Client: The site on this flavin reductase, from Pseudomonadota, mixes arginines with exposed backbone and small nonpolar patches. How can a minibinder accommodate all that charge and still pack closely?

The target is: MPPITPVSPAACAAALPAEKAQAAFSPREFRNALGQFASGVVIISTAHCGDAHAMTANAFMSGSLEPPLILVCVARSARMHEKIERAGSFGISVLNQAQIDASDHFAGRSPPDFVPSFTHIGDLPVVAGANIQLAAELRHVYPCGDHTLFVGEVSALLVRDAVEPPLLFYGGRYTQIAS

The starting binder is: MLSVEEAKEIIKRQLRREIKFFEENLAYIEEEPGKHPDDYQRIKDLKWVIKALKALLNGDYEEFERVKNQ

Predicted structure:
Amino acid sequence: MPPITPVSPAACAAALPAEKAQAAFSPREFRNALGQFASGVVIISTAHCGDAHAMTANAFMSGSLEPPLILVCVARSARMHEKIERAGSFGISVLNQAQIDASDHFAGRSPPDFVPSFTHIGDLPVVAGANIQLAAELRHVYPCGDHTLFVGEVSALLVRDAVEPPLLFYGGRYTQIAS
Amino acid sequence: MLSVEEAKEIIKRQLRREIKFFEENLAYIEEEPGKHPDDYQRIKDLKWVIKALKALLNGDYEEFERVKNQ
Repeated sequence: MPPITPVSPAACAAALPAEKAQAAFSPREFRNALGQFASGVVIISTAHCGDAHAMTANAFMSGSLEPPLILVCVARSARMHEKIERAGSFGISVLNQAQIDASDHFAGRSPPDFVPSFTHIGDLPVVAGANIQLAAELRHVYPCGDHTLFVGEVSALLVRDAVEPPLLFYGGRYTQIAS
Repeated sequence: MLSVEEAKEIIKRQLRREIKFFEENLAYIEEEPGKHPDDYQRIKDLKWVIKALKALLNGDYEEFERVKNQ
């Protein structure tokens, strides 16, 4: 019986015509369609040399358990983008349903008289009262079109003693888990 | 072979492309804001970066530093 030879990756499969897959959709159509993917809401935060910044986001996911990695996707136009690169670290606060005002504030729609409340992991600000607060050290940076994918290794994890229902975002609106 | 002046013009062309790219993104978001939770901050950030890049393109480095520090 002859020895088994390593098999090269299969040759590219013959492509079907992609005219339907190439059918135009606008950036607006794409953005609106993605609004049908329900998400939680996080606050991304940084601190570096006395400069602290925070922003609302939903482009957050877990990436690995070992090592413990998380991902955030940040627009190249965002002030946060350069701040994460300079800081080499960032915080994540996973908001609960009582924290709509914090979400609006860091999304540039600050409610009247709202004052954000923080606690800290070392020098890193995180949103007080969030269900989950994370500190992450930057490990990988990947180009992602008009965004950058930042991969952070989690160095600290705090979970609220009494976890509240999460803040959700769907179809351009805040929502909540049904009772 | 590439003169200093030619290199400067290549850089200015790239800045104009980046400005146009951000202006188009701004227009898409401003038309229907609120589809993502950070859309209003994205509008502010886009306006900020466009203003800074236009100052840089025009050689107004004093204005560039002022905008950058907002």

Consultant: Arginine offers both a charged tip and a chain to pack against, so charge and shape have to be weighed together. All structures and outcomes here are model predictions, and experiments could show otherwise. Each variant is compared with the parent, the best design so far.

Client: What does glutamate in place of Tyr40 do?

Consultant: Computed binding holds steady, so the parent stays. Either side chain packs from helix 2 against target Arg109, and the acid forms no salt bridge. The ring seems dispensable.

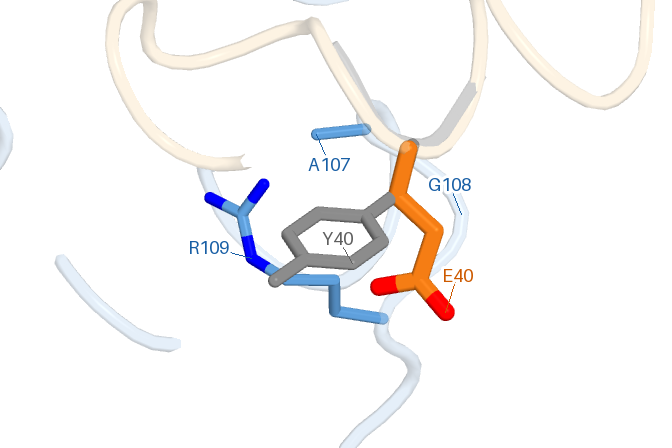
Glutamate replacing Tyr40 near target Arg109, with old side chains gray, new ones orange and target residues blue. Throughout, dashed lines are the polar contacts of just the one model drawn; the text counts only contacts that most of the models share.

Client: And arginine in place of Asp45?

Consultant: Predicted affinity falls, and the binder's placement becomes uncertain. From helix 2, the aspartate pairs with target Arg79 and hydrogen-bonds to its backbone. Reversing the charge probably turns attraction into repulsion.

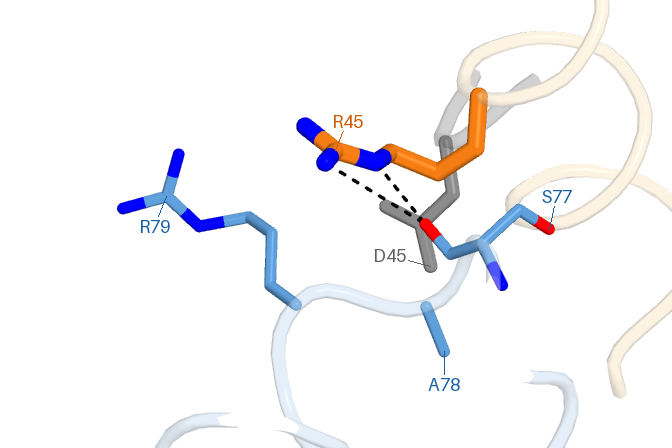
Arginine replacing Asp45 near target Ser77, Ala78 and Arg79.

Client: Phenylalanine in place of His36?

Consultant: Computed binding goes up, making this the parent. The loop histidine only grazes the target, whereas phenylalanine packs against target Arg31 and Leu34. A nonpolar ring apparently suits that patch, even though binder Asp45 loses its backbone hydrogen bond.

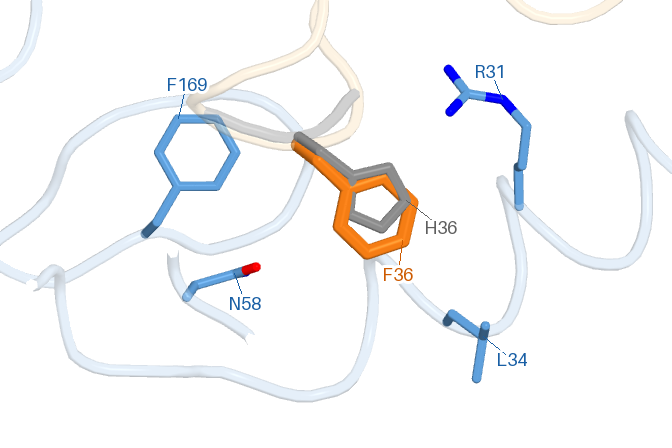
Phenylalanine replacing His36 near target Arg31, Leu34, Asn58 and Phe169.

Client: What about glutamine in place of Pro33, with phenylalanine in place of Lys35?

Consultant: The pair scores far below the parent, with no reliable binding geometry. Both loop positions lie by target Arg31, where the lysine packs. Lost proline rigidity or the ring's bulk could be responsible.

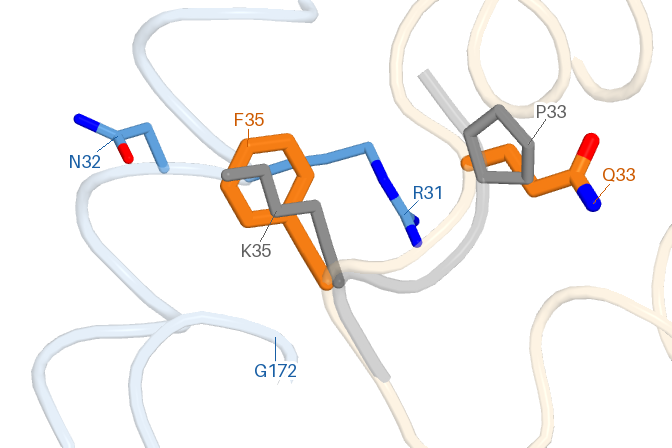
Glutamine replacing Pro33 and phenylalanine replacing Lys35 near target Arg31 and Asn32.

Client: Tyrosine in place of Phe36, histidine in place of Asp38 and arginine in place of Lys44?

Consultant: Predicted affinity decreases. Tyrosine keeps target Arg31 but loses Leu34, and His38, in the loop, makes only glancing contact. In helix 2, arginine lacks the lysine's hydrogen bond to the backbone of target Gly108. Either loss could matter.

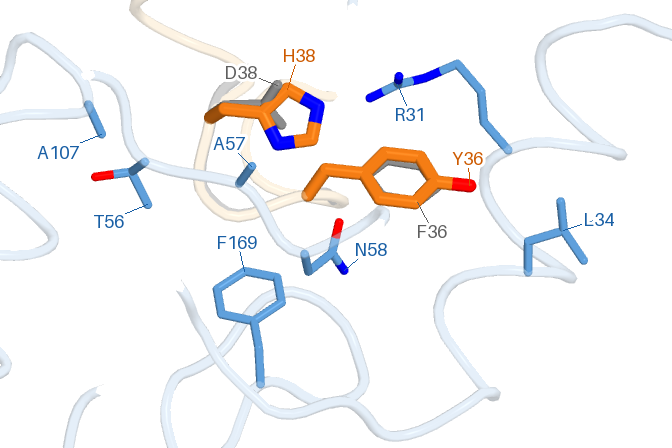
Tyrosine replacing Phe36 and histidine replacing Asp38 near target Arg31, Leu34 and Thr56.

Client: How about glutamate in place of Tyr28 and threonine in place of Leu46?

Consultant: Together they are predicted to boost binding, and both carry forward. Glu28, in helix 1, still rests on target Pro27. Thr46, in helix 2, hydrogen-bonds to target Ser77 where leucine only packed, and binder Arg42 gains a salt bridge with target Asp146. These polar contacts plausibly help, though neither substitution appears alone.

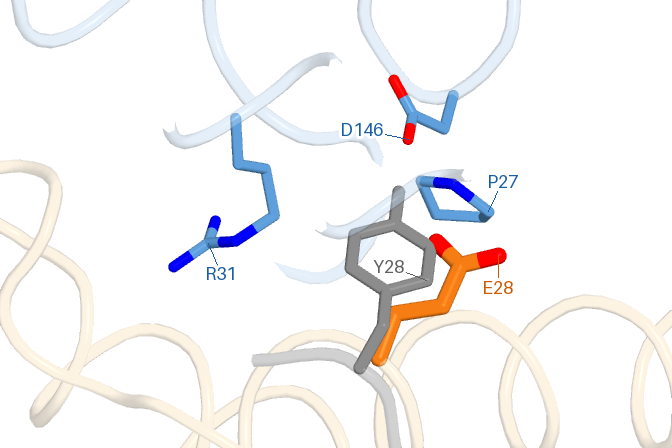
Glutamate replacing Tyr28 near target Pro27, Arg31 and Asp146.

Client: Aspartate in place of Glu18, leucine in place of Phe21 and aspartate in place of Gly59?

Consultant: Predicted affinity rises, and all three join the parent. In helix 1, Asp18 keeps the salt bridge with target Arg76, while Leu21 retains packing on target Asp146 but not Arg76. Asp59 has no lasting target contact. Binder Asp45 regains its hydrogen bond to target Arg79, but binder Arg42's salt bridge goes, among other contacts, so the cause is unclear.

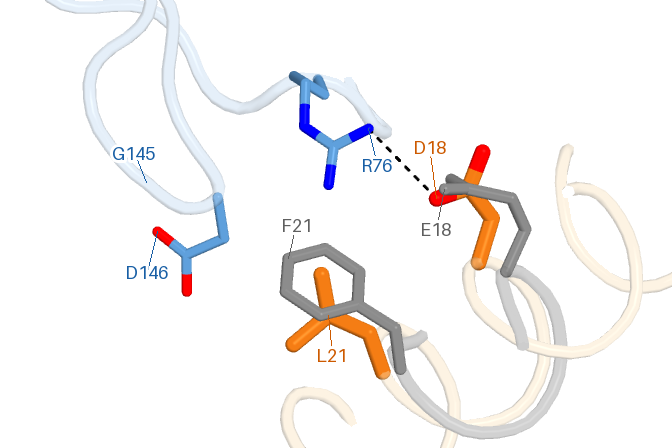
Aspartate replacing Glu18 and leucine replacing Phe21 near target Arg76 and Asp146.

Client: Asparagine in place of Asp39?

Consultant: Computed binding goes down sharply, and no dependable pose emerges. This helix 2 aspartate forms a salt bridge with target Arg31. Asparagine is similar in size but neutral, which suggests the charge is crucial.

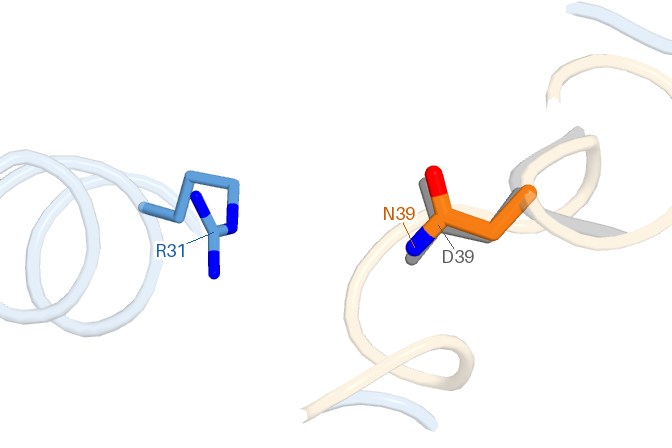
Asparagine replacing Asp39 near target Arg31.

Client: What of tyrosine in place of Asp18, tyrosine in place of Phe36 and phenylalanine in place of Trp48?

Consultant: This variant scores far below the parent. Tyr18 trades the salt bridge with target Arg76 for packing and a hydrogen bond, and Tyr36 again misses target Leu34. In helix 2, Phe48 hardly reaches target Arg79, which the larger tryptophan packs against, and binder Asp45 loses its salt bridge there. The damage may be cumulative.

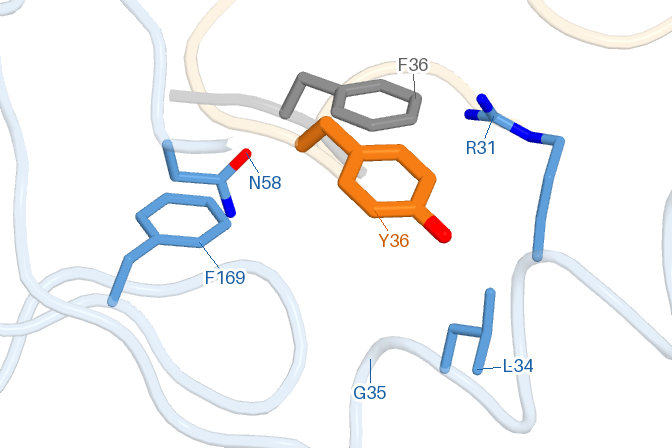
Tyrosine replacing Phe36 near target Arg31, Leu34 and Gly35.

Client: Methionine in place of Asp38?

Consultant: Predicted affinity is essentially unchanged, and the parent stands. Methionine packs on target Ala57, where the aspartate only skims the surface. Extra contact does not necessarily pay.

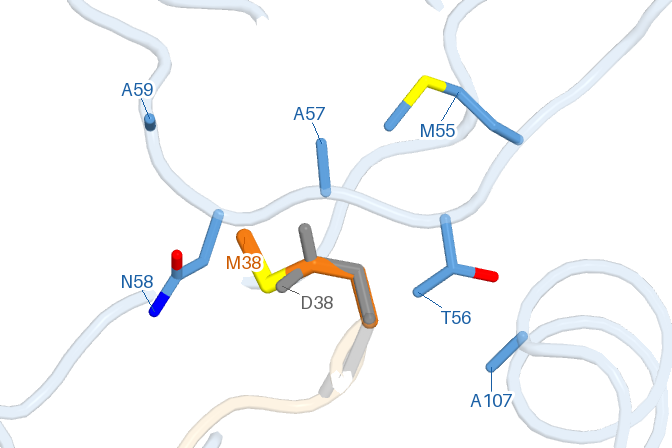
Methionine replacing Asp38 near target Thr56, Ala57 and Ala107.

Client: Glutamate in place of Asp18, plus alanine in place of Phe36?

Consultant: Predicted affinity falls steeply, leaving the pose uncertain. Glu18 pairs with target Arg76 in earlier parents, so suspicion rests more on alanine, which is too small to replace the ring against target Arg31 and Leu34.

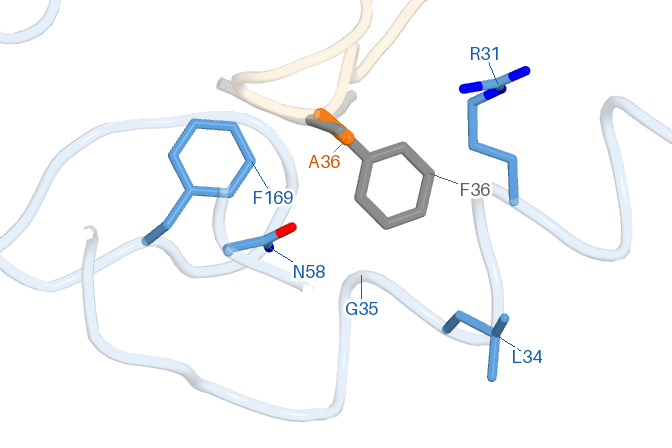
Alanine replacing Phe36 near target Arg31, Leu34 and Phe169.

Client: Glutamate in place of Asp39 and phenylalanine in place of Asp45?

Consultant: These are predicted to diminish binding greatly, and the binder has no clear placement. Glutamate lengthens the acid facing target Arg31, while phenylalanine removes the charge facing target Arg79. Either could unseat helix 2.

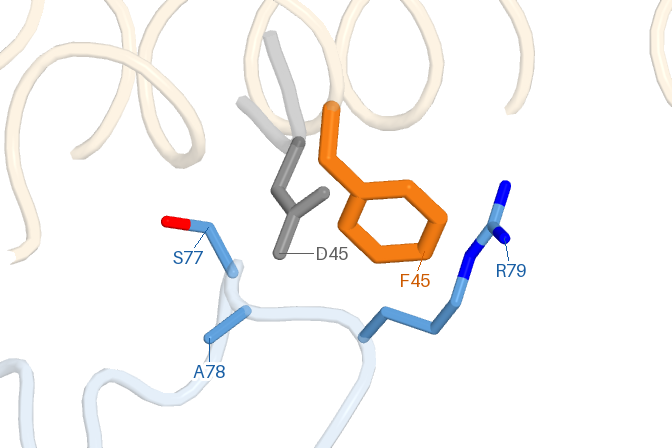
Phenylalanine replacing Asp45 near target Ser77, Ala78 and Arg79.

Client: Histidine in place of Leu21 and glutamate in place of Trp48?

Consultant: Computed binding goes down a long way. Histidine scarcely meets target Asp146, where leucine packs. Glu48 gains a salt bridge with target Arg79, but binder Asp45 loses its own, as does binder Asp18 with target Arg76. The new acid may simply compete with an existing partner.

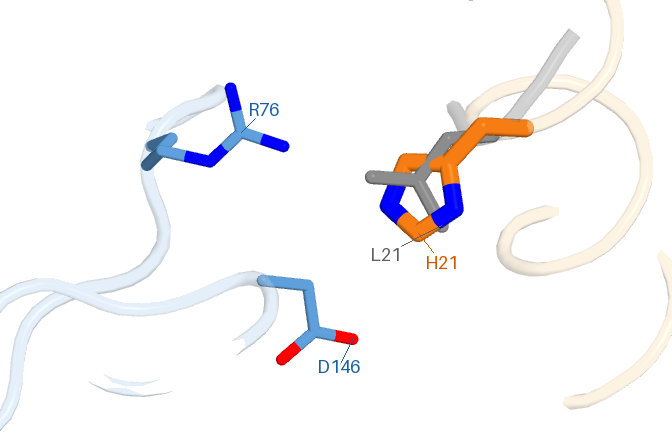
Histidine replacing Leu21 near target Arg76 and Asp146.

Client: Suppose glutamate in place of Asp39 comes with glutamine in place of Asp45?

Consultant: Predicted affinity decreases markedly. Glu39 still pairs with target Arg31. Gln45 keeps the packing and backbone hydrogen bond at target Arg79, but not the salt bridge, and binder Gln41 loses contact with target Gly108. The missing charge is a likely cause, though the longer side chains may also shift the helix.

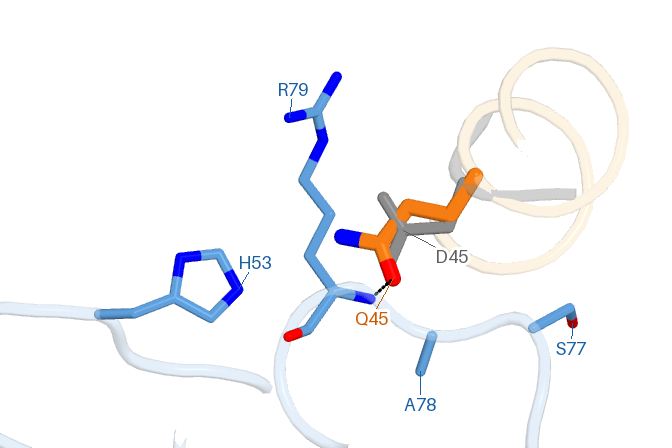
Glutamine replacing Asp45 near target Ser77, Ala78 and Arg79.

Client: Leucine in place of Lys35 and alanine in place of Val49?

Consultant: The pair scores above the parent and replaces it. Leu35 packs on target Arg31 and Asn32, giving up the lysine's hydrogen bond to the latter. Ala49, in helix 2, still touches target Ser77. Removing a positive charge beside an arginine may help, but the two effects cannot be separated.

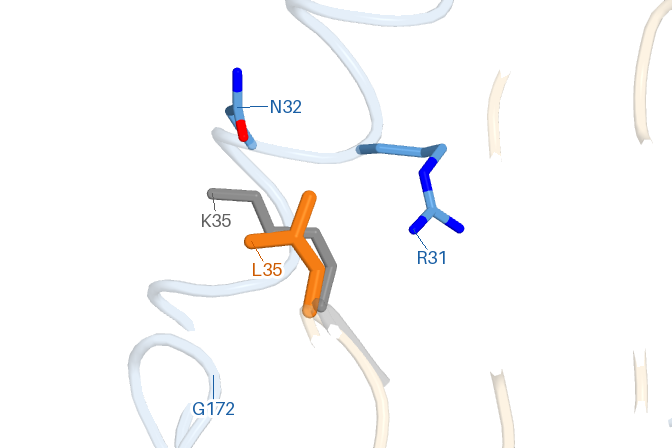
Leucine replacing Lys35 near target Arg31, Asn32 and Gly172.

Client: Aspartate in place of Ile29 and glutamate in place of Phe36?

Consultant: Computed binding goes down. Both acids form salt bridges with target Arg31, which the helix 1 isoleucine only brushes. However, the ring's packing is gone, and binder Glu31 loses its salt bridge with target Arg28. More acid around one arginine seems poor compensation.

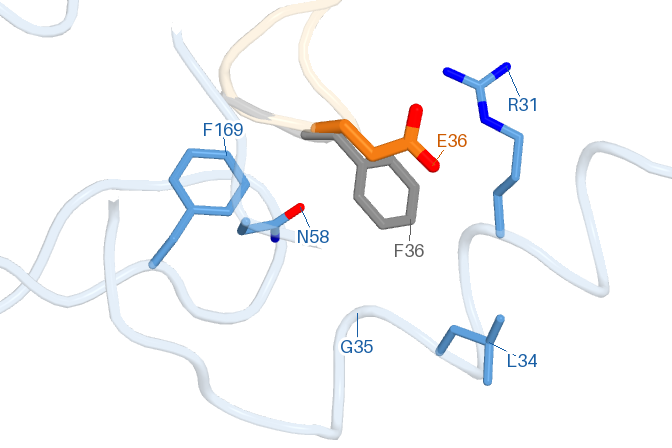
Glutamate replacing Phe36 near target Arg31, Leu34 and Asn58.

Client: Tyrosine in place of Phe64?

Consultant: The variant scores level with the parent, which is retained. Neither ring makes sustained target contact from helix 3, so the added hydroxyl probably has little to affect.

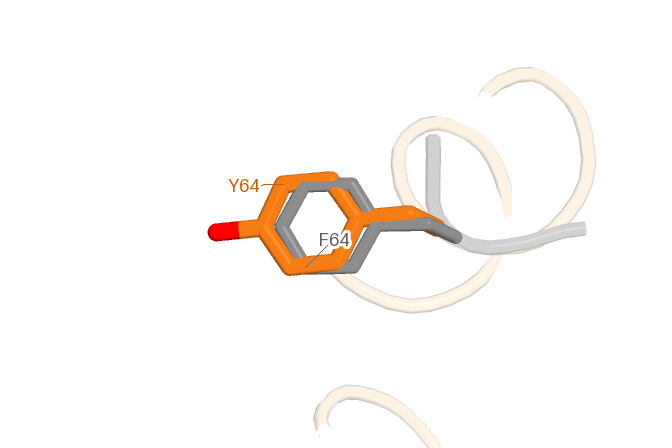
Tyrosine replacing Phe64, with no target residue close enough to draw.

Client: Which design comes out best overall?

Consultant: The one carrying Asp18, Leu21, Glu28, Leu35, Phe36, Thr46, Ala49 and Asp59. Its predicted affinity is far above the starting binder's, and its interface is modelled with confidence.

Its sequence is: MLSVEEAKEIIKRQLRRDIKLFEENLAEIEEEPGLFPDDYQRIKDTKWAIKALKALLNDDYEEFERVKNQ

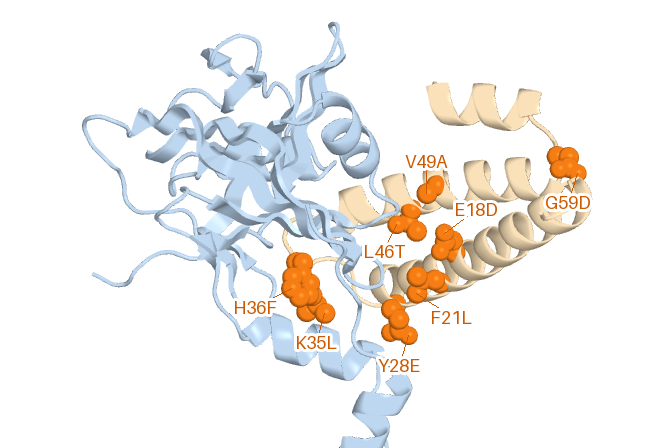
The final complex, with the target pale blue, the binder pale orange and side chains that differ from the start as orange spheres.

Client: So what does this target want from a binder?

Consultant: The predictions favor well-placed acids with packing beside them. Binder Asp39 against target Arg31 and binder Asp45 against target Arg79 have the clearest support, with an acid at position 18 facing target Arg76. Binder Phe36 supplies a nonpolar ring for target Arg31 and Leu34.

On evidence from combined substitutions, they also favor leucines at binder positions 21 and 35, Trp48 against target Arg79, Lys44 reaching the backbone of target Gly108, and small residues, Thr46 and Ala49, by target Ser77. Binder positions 38, 40 and 64 tolerate the single substitutions tried.

Avoid neutralizing or reversing the key aspartates, replacing Phe36 with something small or polar, and trading packing for extra salt bridges to arginines that already have partners.